Tuning a nanobody against Hfq

The target is host factor Hfq from Caballeronia hypogeia: MNQSYADIQSEFLRTLVEKQTPIWVFLVNGIKLTGVVASFDQYVLSIHSPSGTQIVYKNAVSTVIEQHIRPGRNTPR

The starting nanobody, numbered sequentially along its chain, is: QVQLVESGGGLVQAGGSLRLSCGASGTTSILFIMGWYRQASGKQRELVASIFDDGSTIYADSVKGRFTISRDNAKNTVYLQMNSLKPEDTAVYYCKATEYYDAEWYQYWGQGTQVTVSS

Here is the predicted structure of the unmutated complex.
């Protein structure tokens, strides 16, 4: 019963990769990162962010949340 | 305001090729992600391919080896070369772009272009 289940974590991460949507990644040390999940494996997430691509170790992650994305910029006022 | 303009859709026989283009106007910055999604009648919209500002790419398994995404950052334009087309590739293809501007994320969609692959 505890082998090769469909992993809830992997299913969620796969969806994030497919959606290509910005996320918040909250680390256990309180740091908050933003970017898009480019890929992942058993141990790490590859996060593409405006500052570059970084590897985030899953055991350092507290929470992953999809961000609300604006539907486009209006002309500045 | 950023606007996406698509071109290159049409009707093609199975085994044929098409090249889609999508140009972005209204910004001078390099868009963080540009890509293509498709929606067949009665199905959910799905990712086809995307390309990041650093040139790295993601492809749907169903199109790997047949489709190639590329971008021209100077023109803020993304291309999708579609080879070995199959009837199951028939769909409306939408260009999507994601922008990080002034610490906010923005997303833009094109109007869609029809691709029809006849047997």
């Amino acid at each position: 019963m505890n082998q090769s289940y469909a992993d809830i974590q992997s299913e969620f991460l796969r969806t994030l990769v497919e959606k290509q949507t910005p996320i918040w990644v909250f680390l256990v040390n309180g740091i908050k990162l933003t970017g898009v999940v480019a890929s992942f494996d058993q141990y790490v997430l590859s996060i593409h962010s405006p500052s570059g691509t970084q590897i985030v170790y899953k055991n350092a992650v507290s929470t992953v949340i999809e961000q609300h994305i604006r539907p486009g910029r209006n002309t500045p006022r | 305001q950023v606007q996406l303009v698509e071109s290159g859709g049409g009707l093609v026989q199975a085994g044929g090729s098409l090249r889609l283009s999508c140009g972005a106007s209204g910004t001078t910055s390099i868009l963080f992600i540009m890509g293509w999604y498709r929606q067949a009648s009665g199905k959910q919209r799905e990712l086809v391919a995307s390309i990041f500002d650093d040139g790295s790419t993601i492809y749907a398994d169903s199109v790997k080896g047949r489709f190639t995404i590329s971008r021209d950052n100077a023109k803020n334009t993304v291309y999708l070369q579609m080879n070995s087309l199959k009837p199951e590739d028939t769909a409306v293809y939408y260009c999507k772009a994601t922008e990080y501007y002034d610490a906010e994320w923005y997303q833009y969609w094109g109007q869609g272009t029809q691709v029809t692959v006849s047997s």

All structures and binding outcomes here are computational estimates, and none has been measured.

The first step is I58V/E104D. In the nanobody's CDR2, I58 grazes target V17, Q20 and A38, while E104 in CDR3 forms a salt bridge with target R70. The pair is predicted to be beneficial and becomes the baseline. V58 brushes only Q20 and D104 keeps the bridge, so the contacts do not explain why the shorter side chains help.

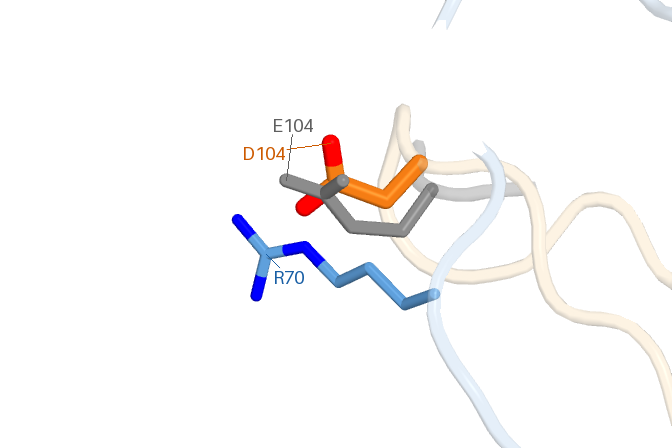
E104D beside target R70, with the old side chain gray, the new one orange and target residues blue. In every panel, a dashed line is a polar contact in that particular model; some don't hold up in repeat predictions, and the text doesn't count them.

Next comes Y100I/Y106E/Q107I, all in CDR3. Y100 packs against target T34 and P50, and Y106 against R70, G72 and R73. Q107 rests on target I69 and makes backbone hydrogen bonds to R70 and G72. The modelled interaction gets much weaker, and no reliable pose emerges. Losing two aromatic rings may be responsible, but the swaps cannot be separated.

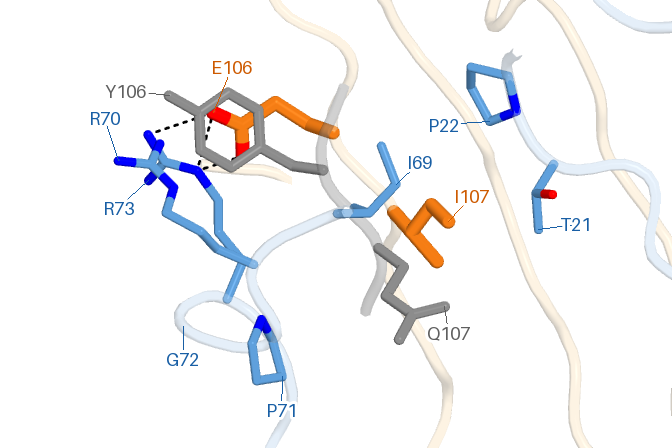
Q107I and Y106E with target I69 through R73.

S29F/Y101L/Q107R changes a CDR1 serine with no stable contact, a CDR3 tyrosine lying against target R73, and the glutamine on target I69. This is predicted to be strongly deleterious. Without a dependable pose, there are no new contacts to point to a cause.

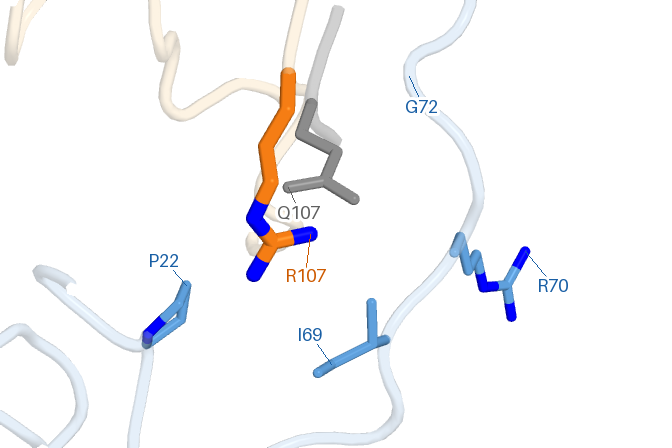
Q107R with target P22, I69, R70 and G72.

In S56N/Y106F/Y108R, CDR2's S56 starts out skimming target H48, while Y106 and Y108 both touch target G72. The modelled interaction weakens. N56 finds no lasting partner, F106 retains only R70, and R108 stays on G72. The nanobody's W105 also loses its backbone bond to target R70, suggesting a looser hold on that loop.

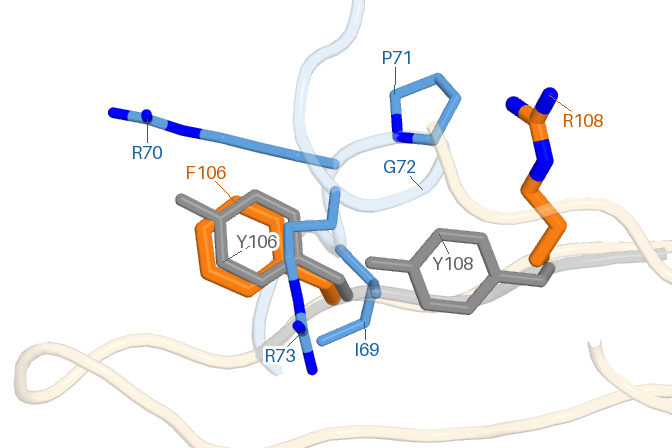
Y106F and Y108R with target I69 through R73.

F52H replaces a CDR2 ring that sits on target V36 and H48. The swap is predicted to be deleterious. Histidine keeps H48 and hydrogen-bonds to target Q20, but leaves V36, and the nanobody's S50 loses its own bond to Q20. A polar ring probably covers this patch less well.

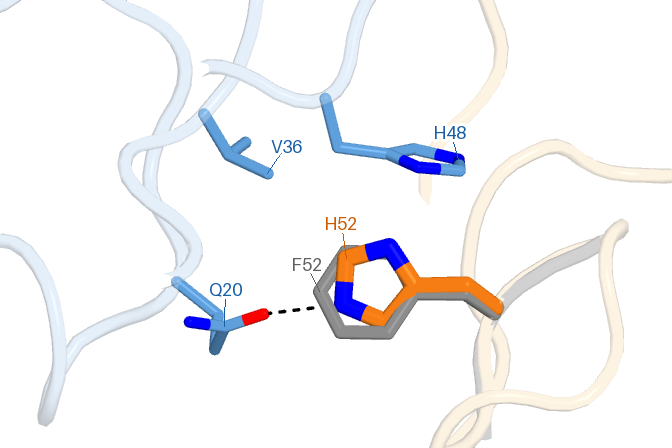
F52H with target Q20, V36 and H48.

I33L/Y100W/Y108W involves CDR1's I33, in slight contact with target Q20 and V36, and the tyrosines on target T34/P50 and G72. Here the modelled interaction gets stronger, and all three swaps join the baseline. L33 packs properly against V36, the tryptophans keep the tyrosines' partners, and framework L47 reaches target E18 and Q20. Better nonpolar coverage may outweigh the loss of a salt bridge from the nanobody's E99 to target R73, though no swap can be credited alone.

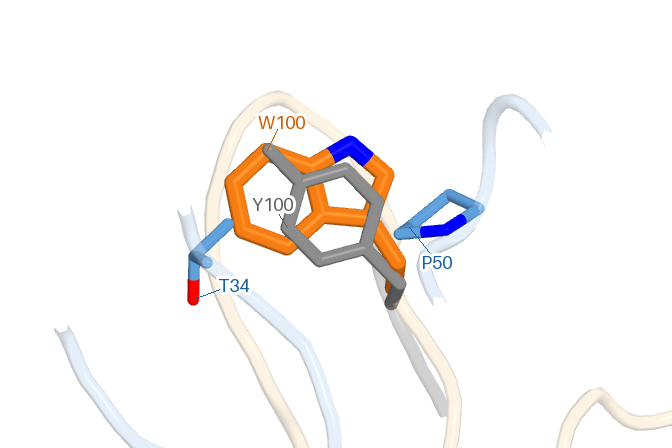
Y100W with target T34 and P50.

The following step is F32L/V58M/W105Q. CDR1's F32 lies over target H48, S49 and P50, and V58 against target Q20. CDR3's W105 spans target P22, T34, P50 and I69, hydrogen-bonding to T34. The prediction is strongly deleterious, with no convincing pose. Removing two well-connected rings is a plausible cause.

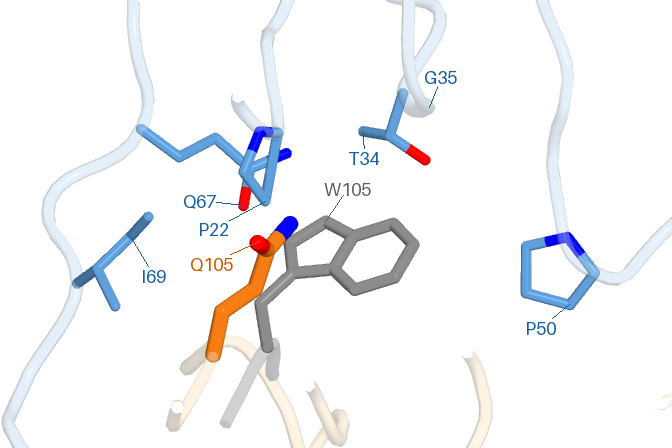
W105Q with target P22, T34, G35, P50, Q67 and I69.

L33T changes only the leucine resting on target V36. The modelled interaction becomes far weaker. Threonine has no persistent contact, and the nanobody's S50 and T98 lose their respective bond to target Q20 and packing on P22. Contacts gained at target R70 and R73 do not compensate. The position seems to need a longer, hydrophobic side chain.

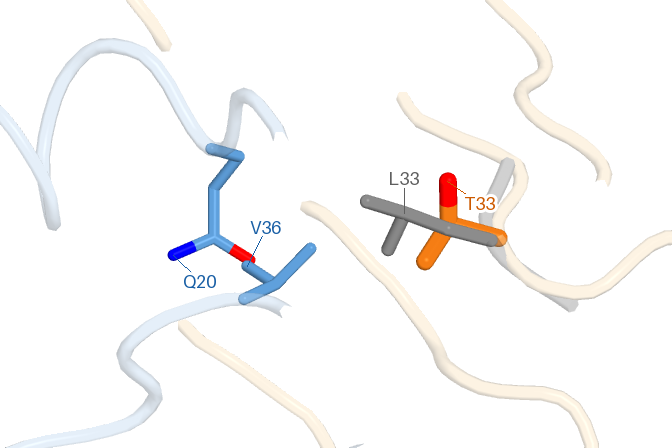
L33T with target Q20 and V36.

With F52Y/W108F, the outgoing F52 covers target V36, A38 and H48, and W108 lies on target G72. The combination is predicted to be deleterious. Y52 bonds to Q20 but gives up A38, while F108 only grazes G72 and N74. Either could be responsible, although this again pairs a polar ring at 52 with a poorer result.

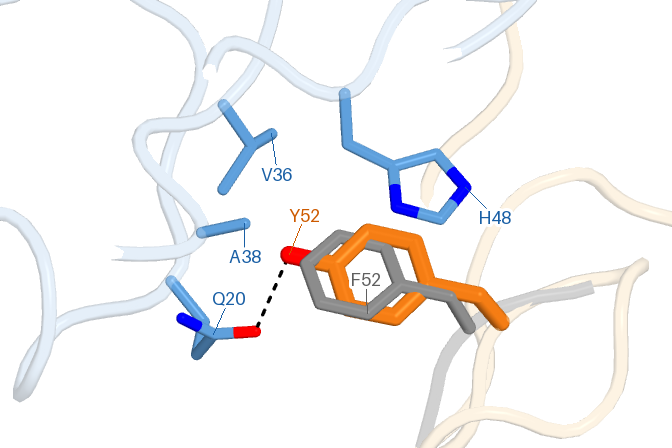
F52Y with target Q20, V36, A38 and H48.

D54E/K96I alters two light contacts: CDR2's D54 near target H48 and T53, and CDR3's K96 near target K19 and Q20. Modelled binding gets weaker. E54 gains a hydrogen bond to H48, but I96 has no regular partner, and the nanobody's L33 and F52 come away from target V36 and A38. That lost packing may cost more than the new bond returns.

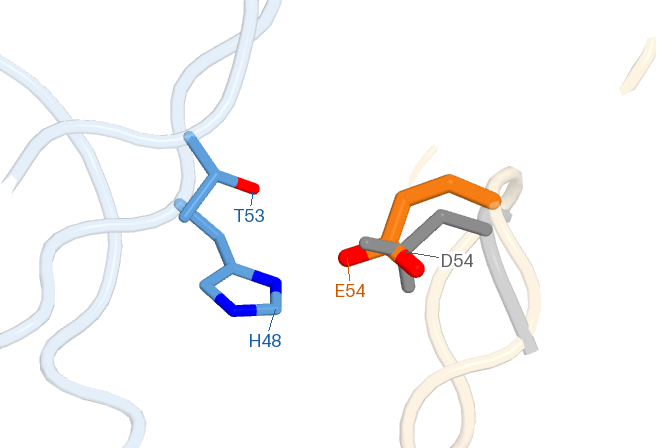
D54E with target H48 and T53.

Y101L/D104E swaps two CDR3 residues that have no consistent target contact in the current baseline. The step is predicted to be neutral, and the baseline stays. Neither replacement engages Hfq, which fits the lack of effect.

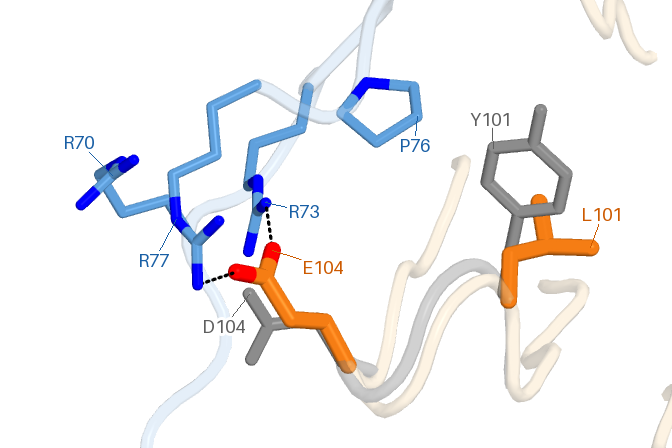
D104E and Y101L with target R70, R73, P76 and R77.

Q107R is now tried alone, where glutamine touches target I69 and bonds through its backbone to G72. The modelled interaction is essentially unchanged, so the swap is not kept. Arginine preserves both contacts and adds P71 and a backbone bond to R70, without evident benefit. With Y101L also tolerated, suspicion for the earlier lost pose shifts to S29F, though the baseline has since changed.

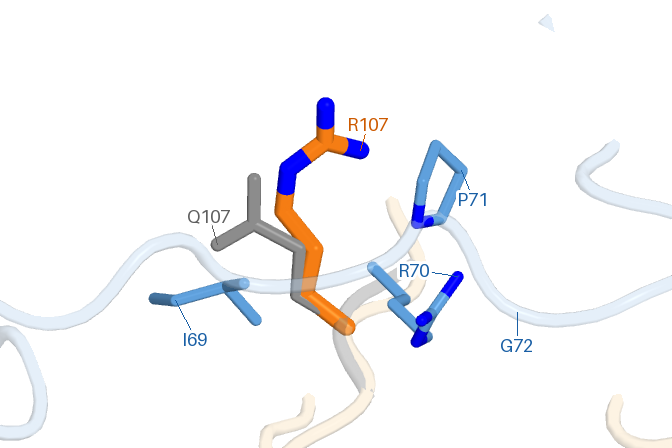
Q107R with target I69, R70, P71 and G72.

F32L/W105Y returns to the two rings flanking target P50. This pair is predicted to be highly deleterious. L32 holds only P50, abandoning H48 and S49. Y105 keeps P22 and the bond to T34 and adds other contacts, but loses P50 and I69. Reduced coverage is the likely problem, though F32L accompanies both swaps at 105, so the blame cannot be divided.

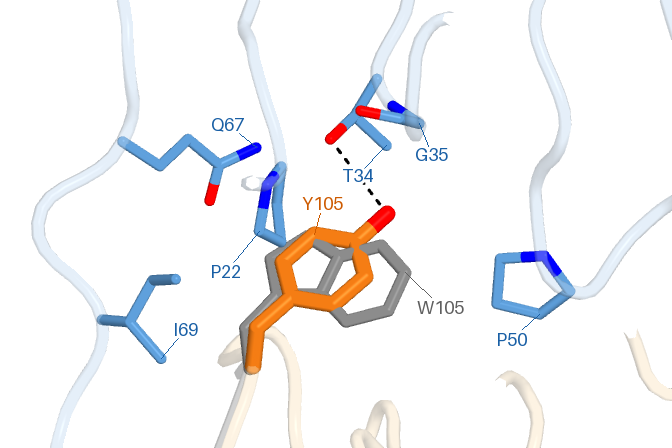
W105Y with target P22, T34, G35, P50, Q67 and I69.

S56T adds a methyl group to the serine that skims target H48. The modelled interaction strengthens, and T56 enters the baseline. Threonine now packs against H48, probably because the methyl fills a small gap beside the ring.

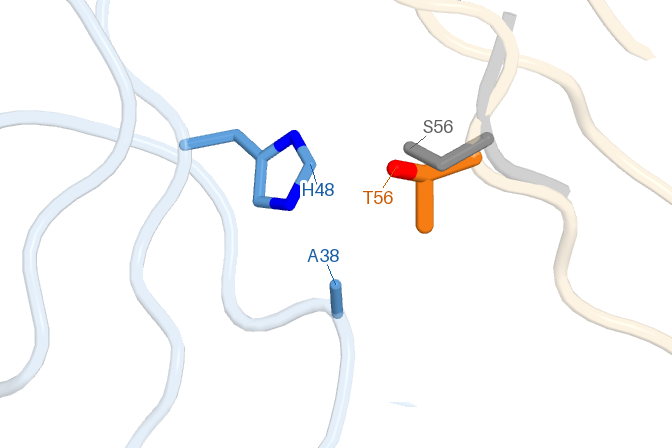
S56T with target A38 and H48.

In S50L/D104L/Y106H, CDR2's S50 hydrogen-bonds to target Q20, D104 again pairs with target R70, and Y106 sits on target G72. Predicted binding is much weaker. L50 touches Q20 but cannot bond through its side chain, L104 loses the salt bridge, and H106 merely brushes I69 and R70. The nanobody's L33 also leaves target V36. Any of these losses could contribute.

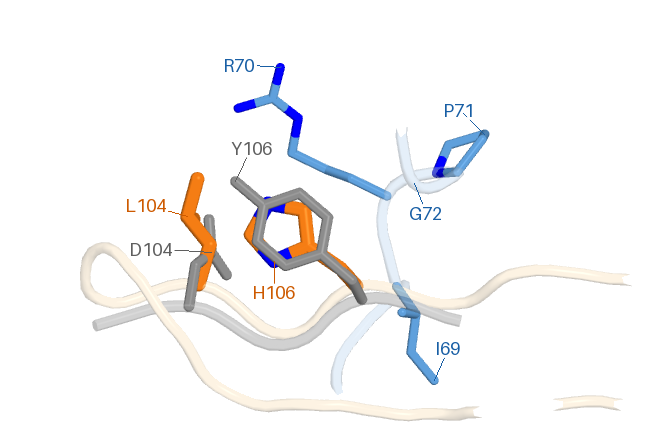
Y106H and D104L with target I69, R70, P71 and G72.

Q107S shortens the side chain lying on target I69. It is predicted to be neutral and is not carried forward. Serine loses I69 but makes backbone bonds to both R70 and G72, suggesting that this position works mainly through its main chain.

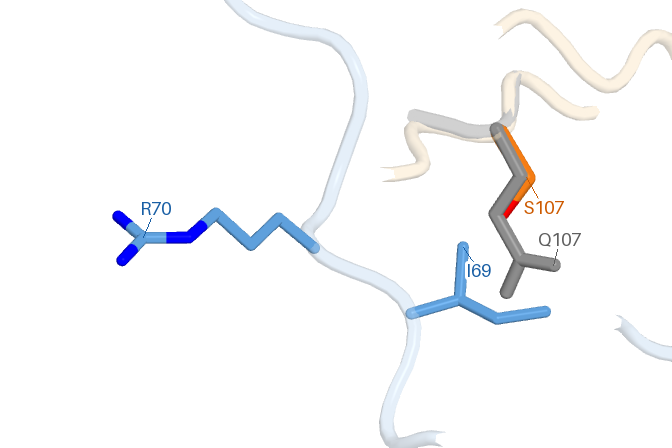
Q107S with target I69 and R70.

The best design carries I33L/S56T/I58V/Y100W/E104D/Y108W. It is predicted to bind far better than the start, with moderate confidence in the modelled interface: QVQLVESGGGLVQAGGSLRLSCGASGTTSILFLMGWYRQASGKQRELVASIFDDGTTVYADSVKGRFTISRDNAKNTVYLQMNSLKPEDTAVYYCKATEWYDADWYQWWGQGTQVTVSS

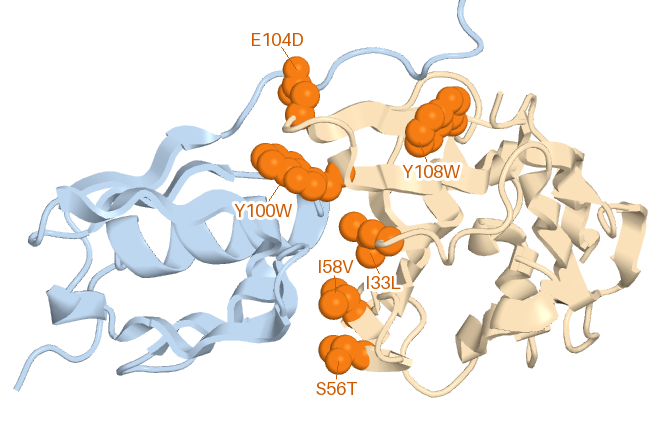
The final complex, with Hfq pale blue, the nanobody pale orange and side chains that differ from the start as orange spheres.

Against this target, the predictions favor close nonpolar packing over Hfq's V36, A38 and H48, supplied by the nanobody's L33, F52 and T56. Single swaps support leucine over threonine at 33, phenylalanine over histidine at 52, and threonine over serine at 56. Combined swaps suggest keeping large rings at nanobody positions 32, 100 and 105, around target P22, T34, H48 and P50, and at 106 and 108, against target G72.

Less certainly, they favor a small hydrogen-bonding residue at nanobody position 50 for target Q20, and an acid at 104 for target R70. Position 107 tolerates glutamine, arginine or serine, each retaining backbone bonding to the target loop. The things to avoid are shrinking several aromatic contacts together and trading hydrophobic packing for an extra hydrogen bond.